# Interface mutations in a nanobody against a putative Croceibacter lipoprotein

The nanobody covers a surface of a putative lipoprotein from Croceibacter that is built from a loop and its neighbouring helices. The loop presents a phenylalanine and adjacent asparagines and leads into a strand bearing a glutamate, while a helix near the C-terminus supplies tyrosines and an arginine.

Target sequence: MLRTYIKTILIVLGFGLSSCNSQTTEVITVVNEEEFNTLLANNSNAQLIDVRTVNEFNNGFINNAENIVYDINFKNKLEALDKTKPVMVYCKSGGRSAKASKILEAEGFKIVYDLDGGYDNYRKKAQ

Starting nanobody: DVQLVESGGGLVQPGGSLRLSCAASGFPFSNYAMGWFRQAPGKEREFIGAIRGSGSRTFYAVSVKGRFTISRDNSKNTLYLQMNSLRPEDTAVYYCAAGLIFSRGSSDWYYWGQGTLVTVSS

Modelled complex:
């Protein structure tokens, strides 16, 4: 009786986990500057990446960002990032960071936040 | 209330050294980039350097690179500027600033101190 009950529970849990996973397939969330700042403030281990060029980065960047340039080699530069932790990504205006986010998802990252309007909008609204 | 208070300015001979401090209060210090600017009489405010909130990275203006060192102590909410090999052209009022972005442009910084005067003269 107990052995049958345990087997039934395991089957239900397995099915439930599969259903939850298929309902939560969205890895990438586009966030505004307010949401982005809240995430940064609440997560001291935030993996904040700037996918702009080196020259763009050297001229100004969001505090604590690391520069991982979006180019043809982008997916080969992700070794330092922890796939189990959120990645926060931005570029100049959103184009490159949207593409970078899809690569991060394909490489097995579980949570990606993409800054809406990029560095330009963030800088303007950070005043 | 947010406050940034610079100290450590004074008169120093060419080739000398000074250490400036900026005591910060009223905001989550470690979440902000911190920067140093200076303004000589009759000139525009000039970017000196900046340090990210974690303290792990610094940028410097070409005019001070190799002579000035920026550091921060997040446990004391204090920013520092070590100035070595001082020259007469380093004479200025020195300001600390806080912002959410790391930038050379003074308009990108939120909070400012009142400044401390550094005079380099024989």
């Amino acid at each position: 009786m107990l052995r049958t009950y345990i087997k039934t529970i395991l089957i239900v849990l397995g099915f439930g986990l599969s259903s939850c996973n298929s309902q939560t397939t969205e890895v990438i969330t586009v966030v505004n500057e307010e949401e982005f700042n809240t995430l940064l403030a609440n997560n001291s281990n935030a993996q904040l990446i700037d996918v702009r060029t080196v020259n763009e980065f050297n001229n100004g960047f969001i505090n604590n960002a690391e520069n991982i340039v979006y180019d043809i080699n982008f997916k080969n530069k992700l070794e330092a990032l922890d796939k189990t932790k959120p990645v926060m990504v931005y570029c100049k205006s959103g184009g490159r960071s949207a593409k970078a986010s899809k690569i991060l998802e394909a490489e097995g990252f579980k949570i990606v936040y993409d800054l809406d309007g990029g560095y330009d909008n963030y800088r303007k609204k950070a005043q | 209330d947010v406050q940034l208070v610079e100290s450590g300015g004074g008169l120093v001979q060419p080739g000398g050294s000074l250490r400036l401090s900026c005591a910060a209060s009223g905001f989550p210090f470690s979440n902000y980039a911190m920067g140093w600017f200076r303004q000589a009489p009759g000139k525009e405010r000039e970017f000196i350097g900046a340090i990210r909130g974690s303290g792990s990275r610094t940028f410097y203006a070409v005019s001070v690179k190799g002579r000035f060192t920026i550091s921060r102590d997040n446990s004391k909410n204090t920013l520092y500027l070590q100035m070595n090999s001082l020259r007469p052209e380093d004479t200025a009022v020195y300001y600390c600033a806080a912002g959410l972005i790391f930038s050379r442009g003074s308009s990108d910084w939120y909070y400012w101190g009142q400044g401390t005067l550094v005079t380099v003269s024989s």

All structures and effects on binding described here are computed, not measured. Residues are numbered sequentially along each chain, without an antibody numbering scheme.

At the start, CDR1 meets target N63, CDR2 lies along the loop as far as target E66, and CDR3 spans the loop and the C-terminal helix. Each step applies one or two mutations to the template, meaning the best design so far, and is compared with it.

## CDR3 at the target's C-terminus and loop

Step 1 introduces Y110S, which is expected to enhance affinity and enters the template. The tyrosine rests against Q127, the target's terminal residue, whereas serine hydrogen-bonds to the backbone of target A126. A short hydroxyl side chain may suit this exposed end of the helix better than a ring.

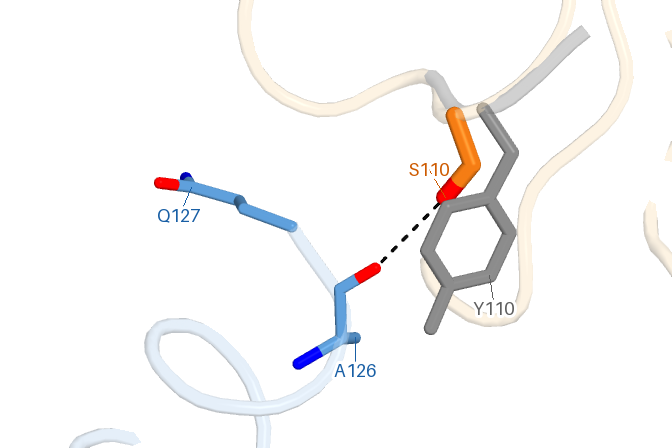
Y110S beside target A126 and Q127, with the old side chain in gray, the new one in orange and target residues in blue. Only one of the repeated predictions is pictured each time, with dashes for its possible hydrogen bonds; only those that persist from model to model count as bonds in the text.

Step 2 combines F102L and G105D, and the pair is expected to enhance affinity greatly. Leucine keeps the phenylalanine's main-chain hydrogen bond and packing with target F61. Aspartate adds a salt bridge to target R123, where glycine has no lasting contact. This step alone cannot divide the credit, and both mutations are carried forward.

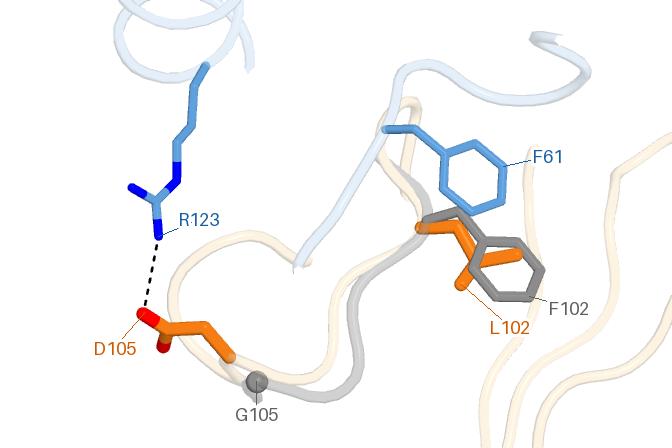
F102L and G105D with target F61 and R123.

## CDR2 at the loop asparagines

In step 3, G53N is expected to reduce affinity and is not kept. The glycine backbone hydrogen-bonds to target N63 and N64. Asparagine still engages both, but binder S54 loses its hydrogen bonds to N64, and binder R52 comes away from target F61. A side chain here seems to gain contacts at its neighbours' expense.

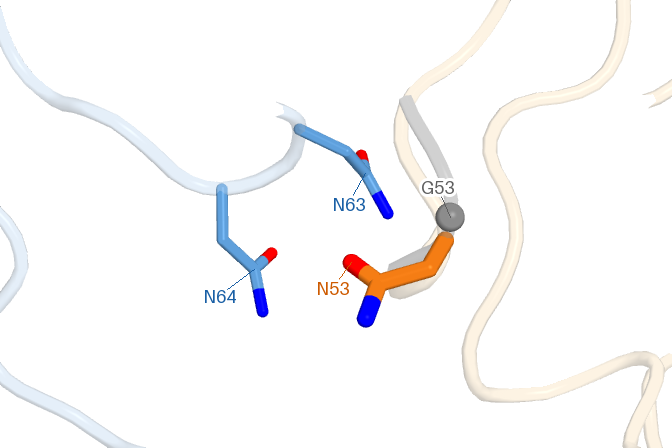
G53N with target N63 and N64.

## CDR3 along the C-terminal helix

Step 4, D105N, leaves predicted affinity about the same, so the template retains aspartate. The neutral amide gives up the salt bridge and only grazes target R123, while binder L100 gains contact with target Y122. The charge at position 105 appears dispensable.

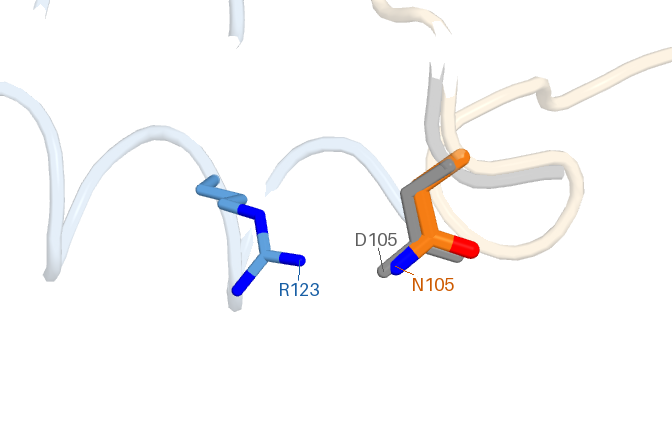
D105N with target R123.

Step 5 restores glycine through D105G, with no appreciable change expected in affinity. The salt bridge to target R123 disappears, as does the contact between binder R52 and target F61. Because this variant retains L102, it points to F102L as the main source of the gain in step 2. The template is unchanged.

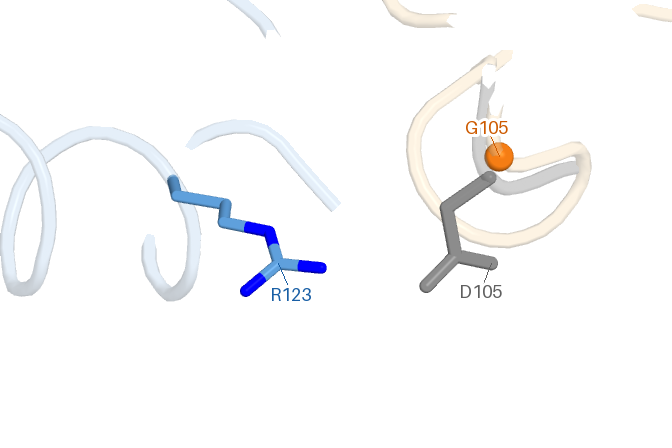
D105G with target R123.

Lower affinity is expected from S110D in step 6, and serine stays. Aspartate loses the hydrogen bond to the backbone of target A126, perhaps because a carboxylate cannot donate to a carbonyl as a hydroxyl can. Elsewhere, binder R57 loses its salt bridge to target E66, and binder D108 no longer lies against target R123.

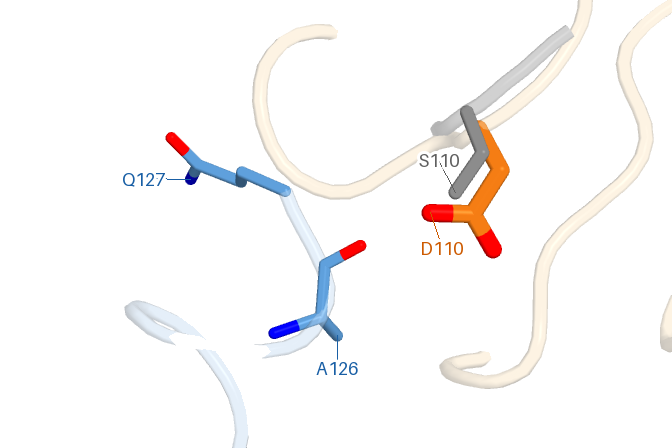
S110D with target A126 and Q127.

Step 7 makes I101P, which is expected to reduce affinity sharply and is discarded. Isoleucine nestles against target Y119, Y122 and R123. Proline keeps Y119 and reaches A126 but leaves Y122 and R123, although binder L100 picks up Y122. Its compact ring probably covers this surface less well, and it also constrains the backbone between two residues that hydrogen-bond to the target loop.

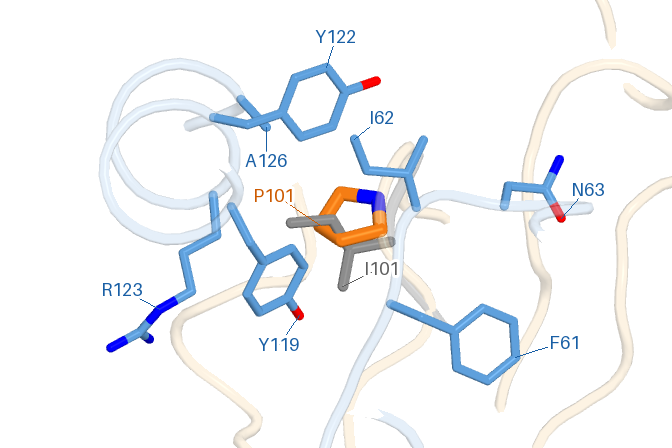
I101P among target F61, I62, N63, Y119, Y122, R123 and A126.

With D105E in step 8, expected affinity is essentially unaltered, and the template stands. Glutamate preserves the charge, yet the longer side chain only brushes target R123 and forms no salt bridge. Aspartate, asparagine, glycine and glutamate thus fare alike here, possibly because binder D108 already pairs with that arginine.

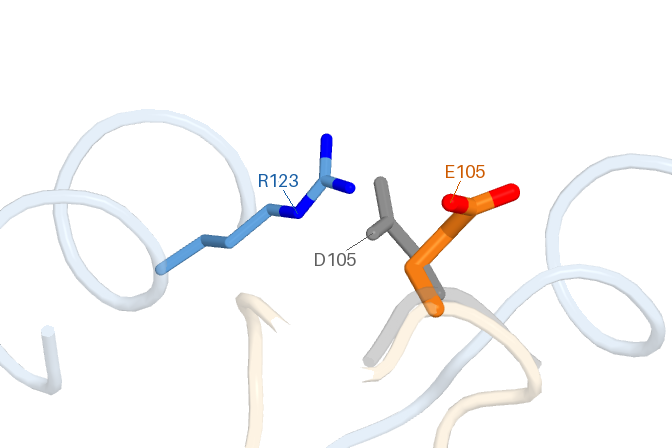
D105E with target R123.

## The CDRs around the target loop

Step 9 pairs F59N in CDR2 with S107Y in CDR3; together they are expected to reduce affinity greatly, and neither is kept. In the template, F59 leans on target F61 and S107 scarcely reaches target Q127. The variant cannot be placed reliably on the target, so its contacts are unknown. Lost aromatic packing is a plausible cause, but so is added bulk at position 107.

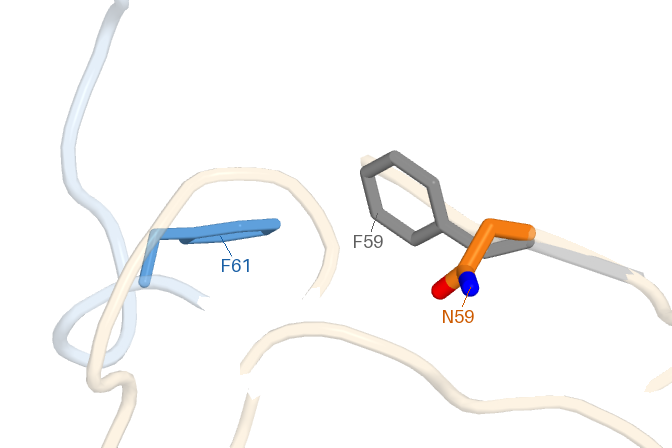
F59N near target F61, with the variant laid onto the earlier design's pose.

Step 10 brings S54L and L102Y, a combination expected to reduce affinity substantially. L54 keeps the backbone hydrogen bond to target N64 but replaces serine's side-chain bond with packing. Y102 makes the same kinds of contact with target F61 as leucine. Binder R52 loses its hold on target F61 and A65, while binder L100 gains target Y122. Either mutation could be responsible, and both are dropped.

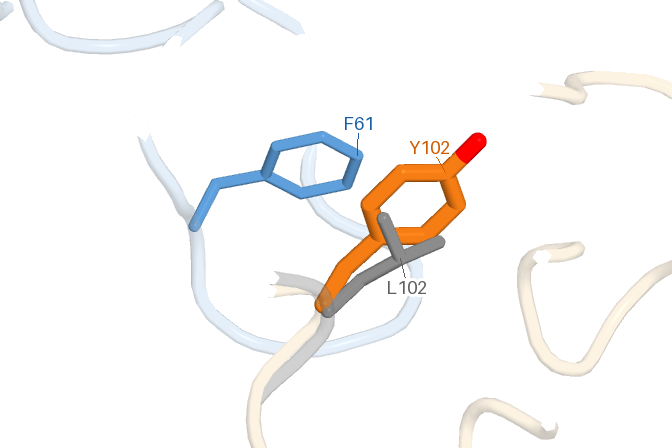
L102Y with target F61.

In step 11, Y32G and S107T are jointly expected to reduce affinity and are set aside. Before and after, position 32 only skims target N63 and position 107 only skims target Q127. Binder R104 gains a main-chain hydrogen bond with target N59, and binder D108 loses its packing against target R123. The direct contacts do not explain the result, though the tyrosine may help support the nanobody's own loops.

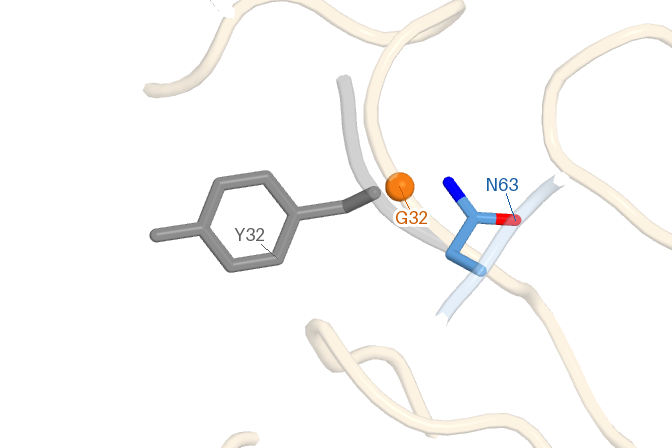
Y32G with target N63.

Step 12 tests G53S with S110F, which is expected to weaken binding and leaves the template as it is. S53 hydrogen-bonds to target N63 and N64, and binder L102 gains contact with N63. As with G53N, however, binder S54 loses its bonds to N64 and binder R52 parts from target F61. F110 exchanges serine's bond to target A126 for packing against Q127, much like the starting tyrosine. Both mutations may therefore contribute.

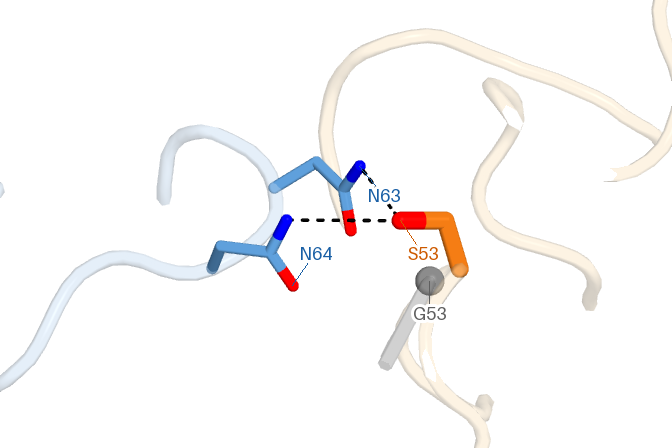
G53S with target N63 and N64.

For A33Y and L100F in step 13, a large reduction in affinity is expected, and neither is retained. In the template, A33 sits against target N63, and the L100 main chain hydrogen-bonds with that of the same residue. No dependable bound arrangement emerges for the variant. Aromatic rings may crowd the close approach to N63, but their separate effects are unresolved.

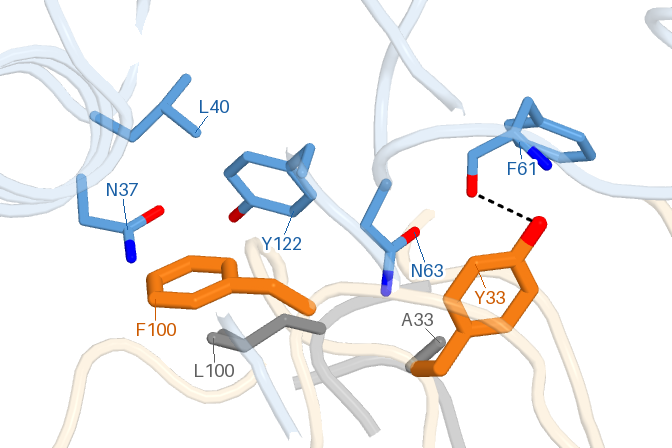
L100F and A33Y with target N37, L40, F61, N63 and Y122.

## CDR2 between the loop and the strand

Step 14 introduces R52I, which is expected to enhance affinity and gives the new template. Isoleucine keeps the arginine's packing against target F61 and N64 but gives up the salt bridge to E66 and the hydrogen bond to the A65 backbone. Binder R57, which also pairs with E66, takes over the bond to A65. Binder L100 gains contact with target Y122, while binder S54 loses its side-chain bond to N64. A compact hydrophobic residue may serve better here because R57 can satisfy the polar partners.

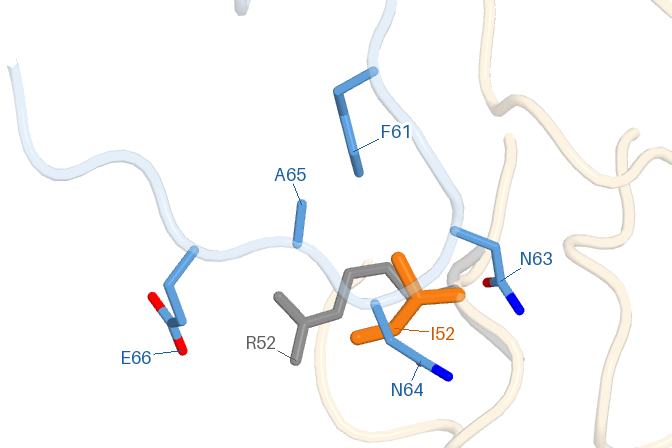
R52I with target F61, N63, N64, A65 and E66.

G53E, in step 15, is expected to lower affinity and is not adopted. Glutamate hydrogen-bonds to target N63 and lies against N63 and N64, and binder R104 gains bonds to the backbone of target N58 and N59. However, the backbone bonds from binder positions 53 and 54 to N64 are lost, along with the packing of binder D108 against target R123. Every variant with a side chain at 53 disrupts the bonding of S54, suggesting that this turn fits best with glycine.

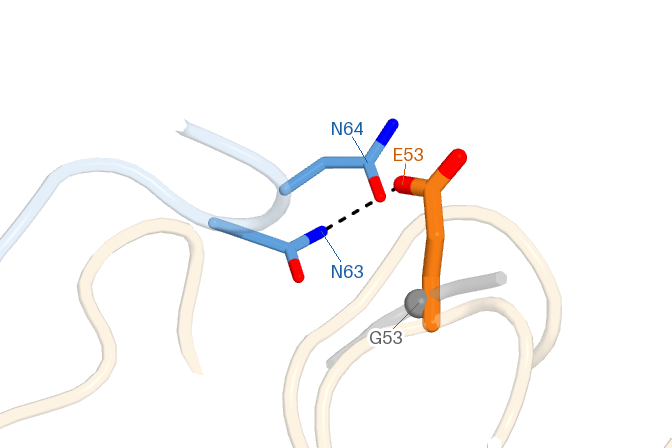
G53E with target N63 and N64.

## CDR1 at the edge of the site

Step 16 makes N31Q, which is expected to be neutral for affinity, so asparagine remains. Glutamine preserves the backbone hydrogen bond to target N63 and extends to touch target A41. The bond does not require a particular side chain, and the added peripheral contact seems to be worth little.

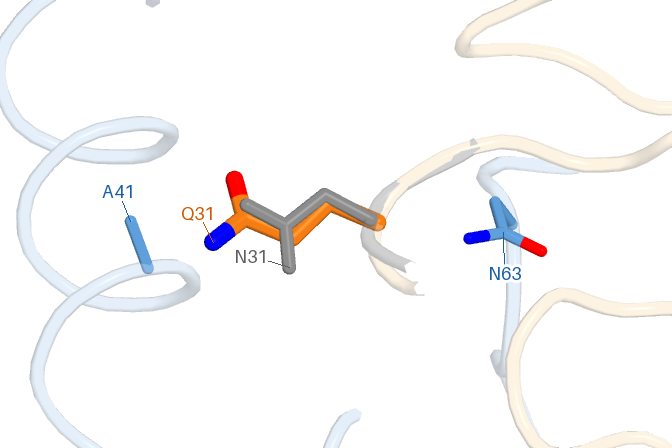
N31Q with target A41 and N63.

Predicted affinity also holds steady with S30N in step 17, and the template keeps serine. Either residue makes only glancing contact with target N63, consistent with a position where one small polar group can stand in for another.

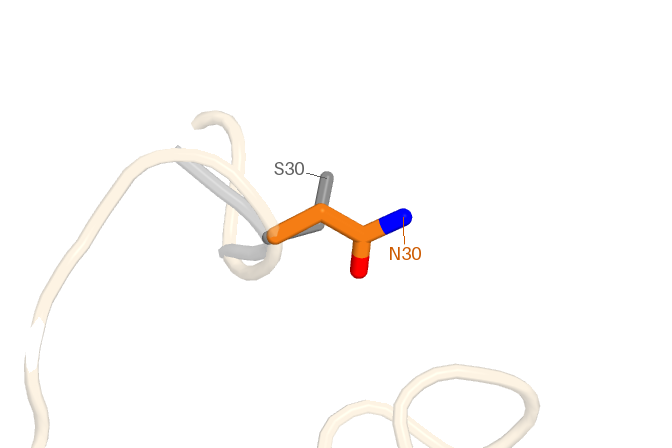
S30N, with no target residue close enough to be drawn.

## CDR3 at the loop phenylalanine

Step 18 introduces L102W, which is expected to reduce affinity strongly and is rejected. Tryptophan keeps the main-chain bond and packing with target F61 and spreads onto N58, N59 and G60. The wider contact brings no benefit, perhaps because the large, rigid ring presses against a mostly polar stretch. This agrees with the poorer showing of the designs carrying phenylalanine or tyrosine here.

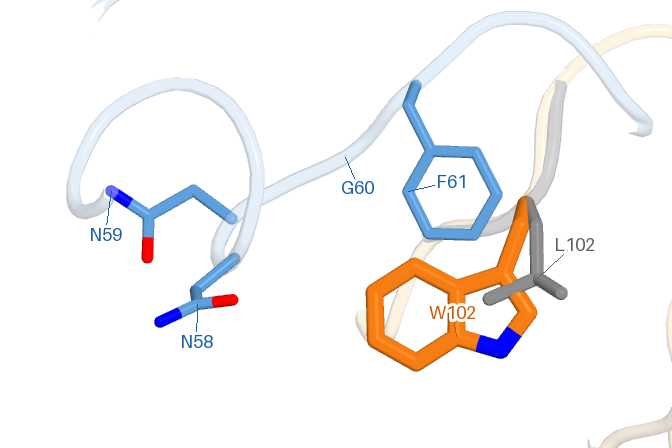
L102W with target N58, N59, G60 and F61.

## The interface as a whole

The best design is the template from step 14, carrying R52I, F102L, G105D and Y110S. Its interface is modelled with confidence, and its affinity is expected to be far higher than that of the starting nanobody.

Final sequence: DVQLVESGGGLVQPGGSLRLSCAASGFPFSNYAMGWFRQAPGKEREFIGAIIGSGSRTFYAVSVKGRFTISRDNSKNTLYLQMNSLRPEDTAVYYCAAGLILSRDSSDWSYWGQGTLVTVSS

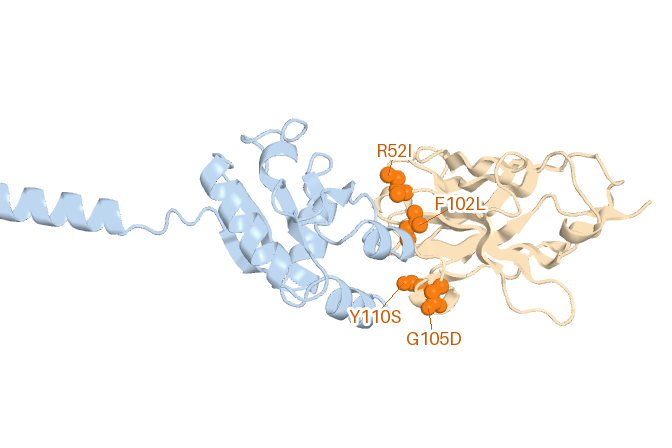
The final complex, with the target in pale blue, the binder in pale orange and the side chains that differ from the start as orange spheres.

The predictions favor a binder that grips the target loop through its own backbone, with positions 31, 53, 54, 100 and 102 hydrogen-bonding along target F61, N63 and N64. Medium-sized aliphatic side chains are preferred around these bonds: I52 and L102 against target F61, and I101 against target Y119, Y122 and R123. Binder F59 adds aromatic contact with F61, binder R57 and D108 pair with target E66 and R123 respectively, and a small hydroxyl at 110 suits the backbone of target A126. Binder positions 30, 31 and 105 tolerate the mutations tried.

The predictions disfavor replacing glycine at 53, proline at 101, aromatic bulk at 102, and an acid or a ring at 110. On the weaker evidence of paired mutations, they also favor leaving binder Y32, A33, S54, F59, L100 and S107 as they are. Across this surface, they favor side chains that fit closely and preserve the backbone hydrogen bonds over larger ones that simply touch more of the target.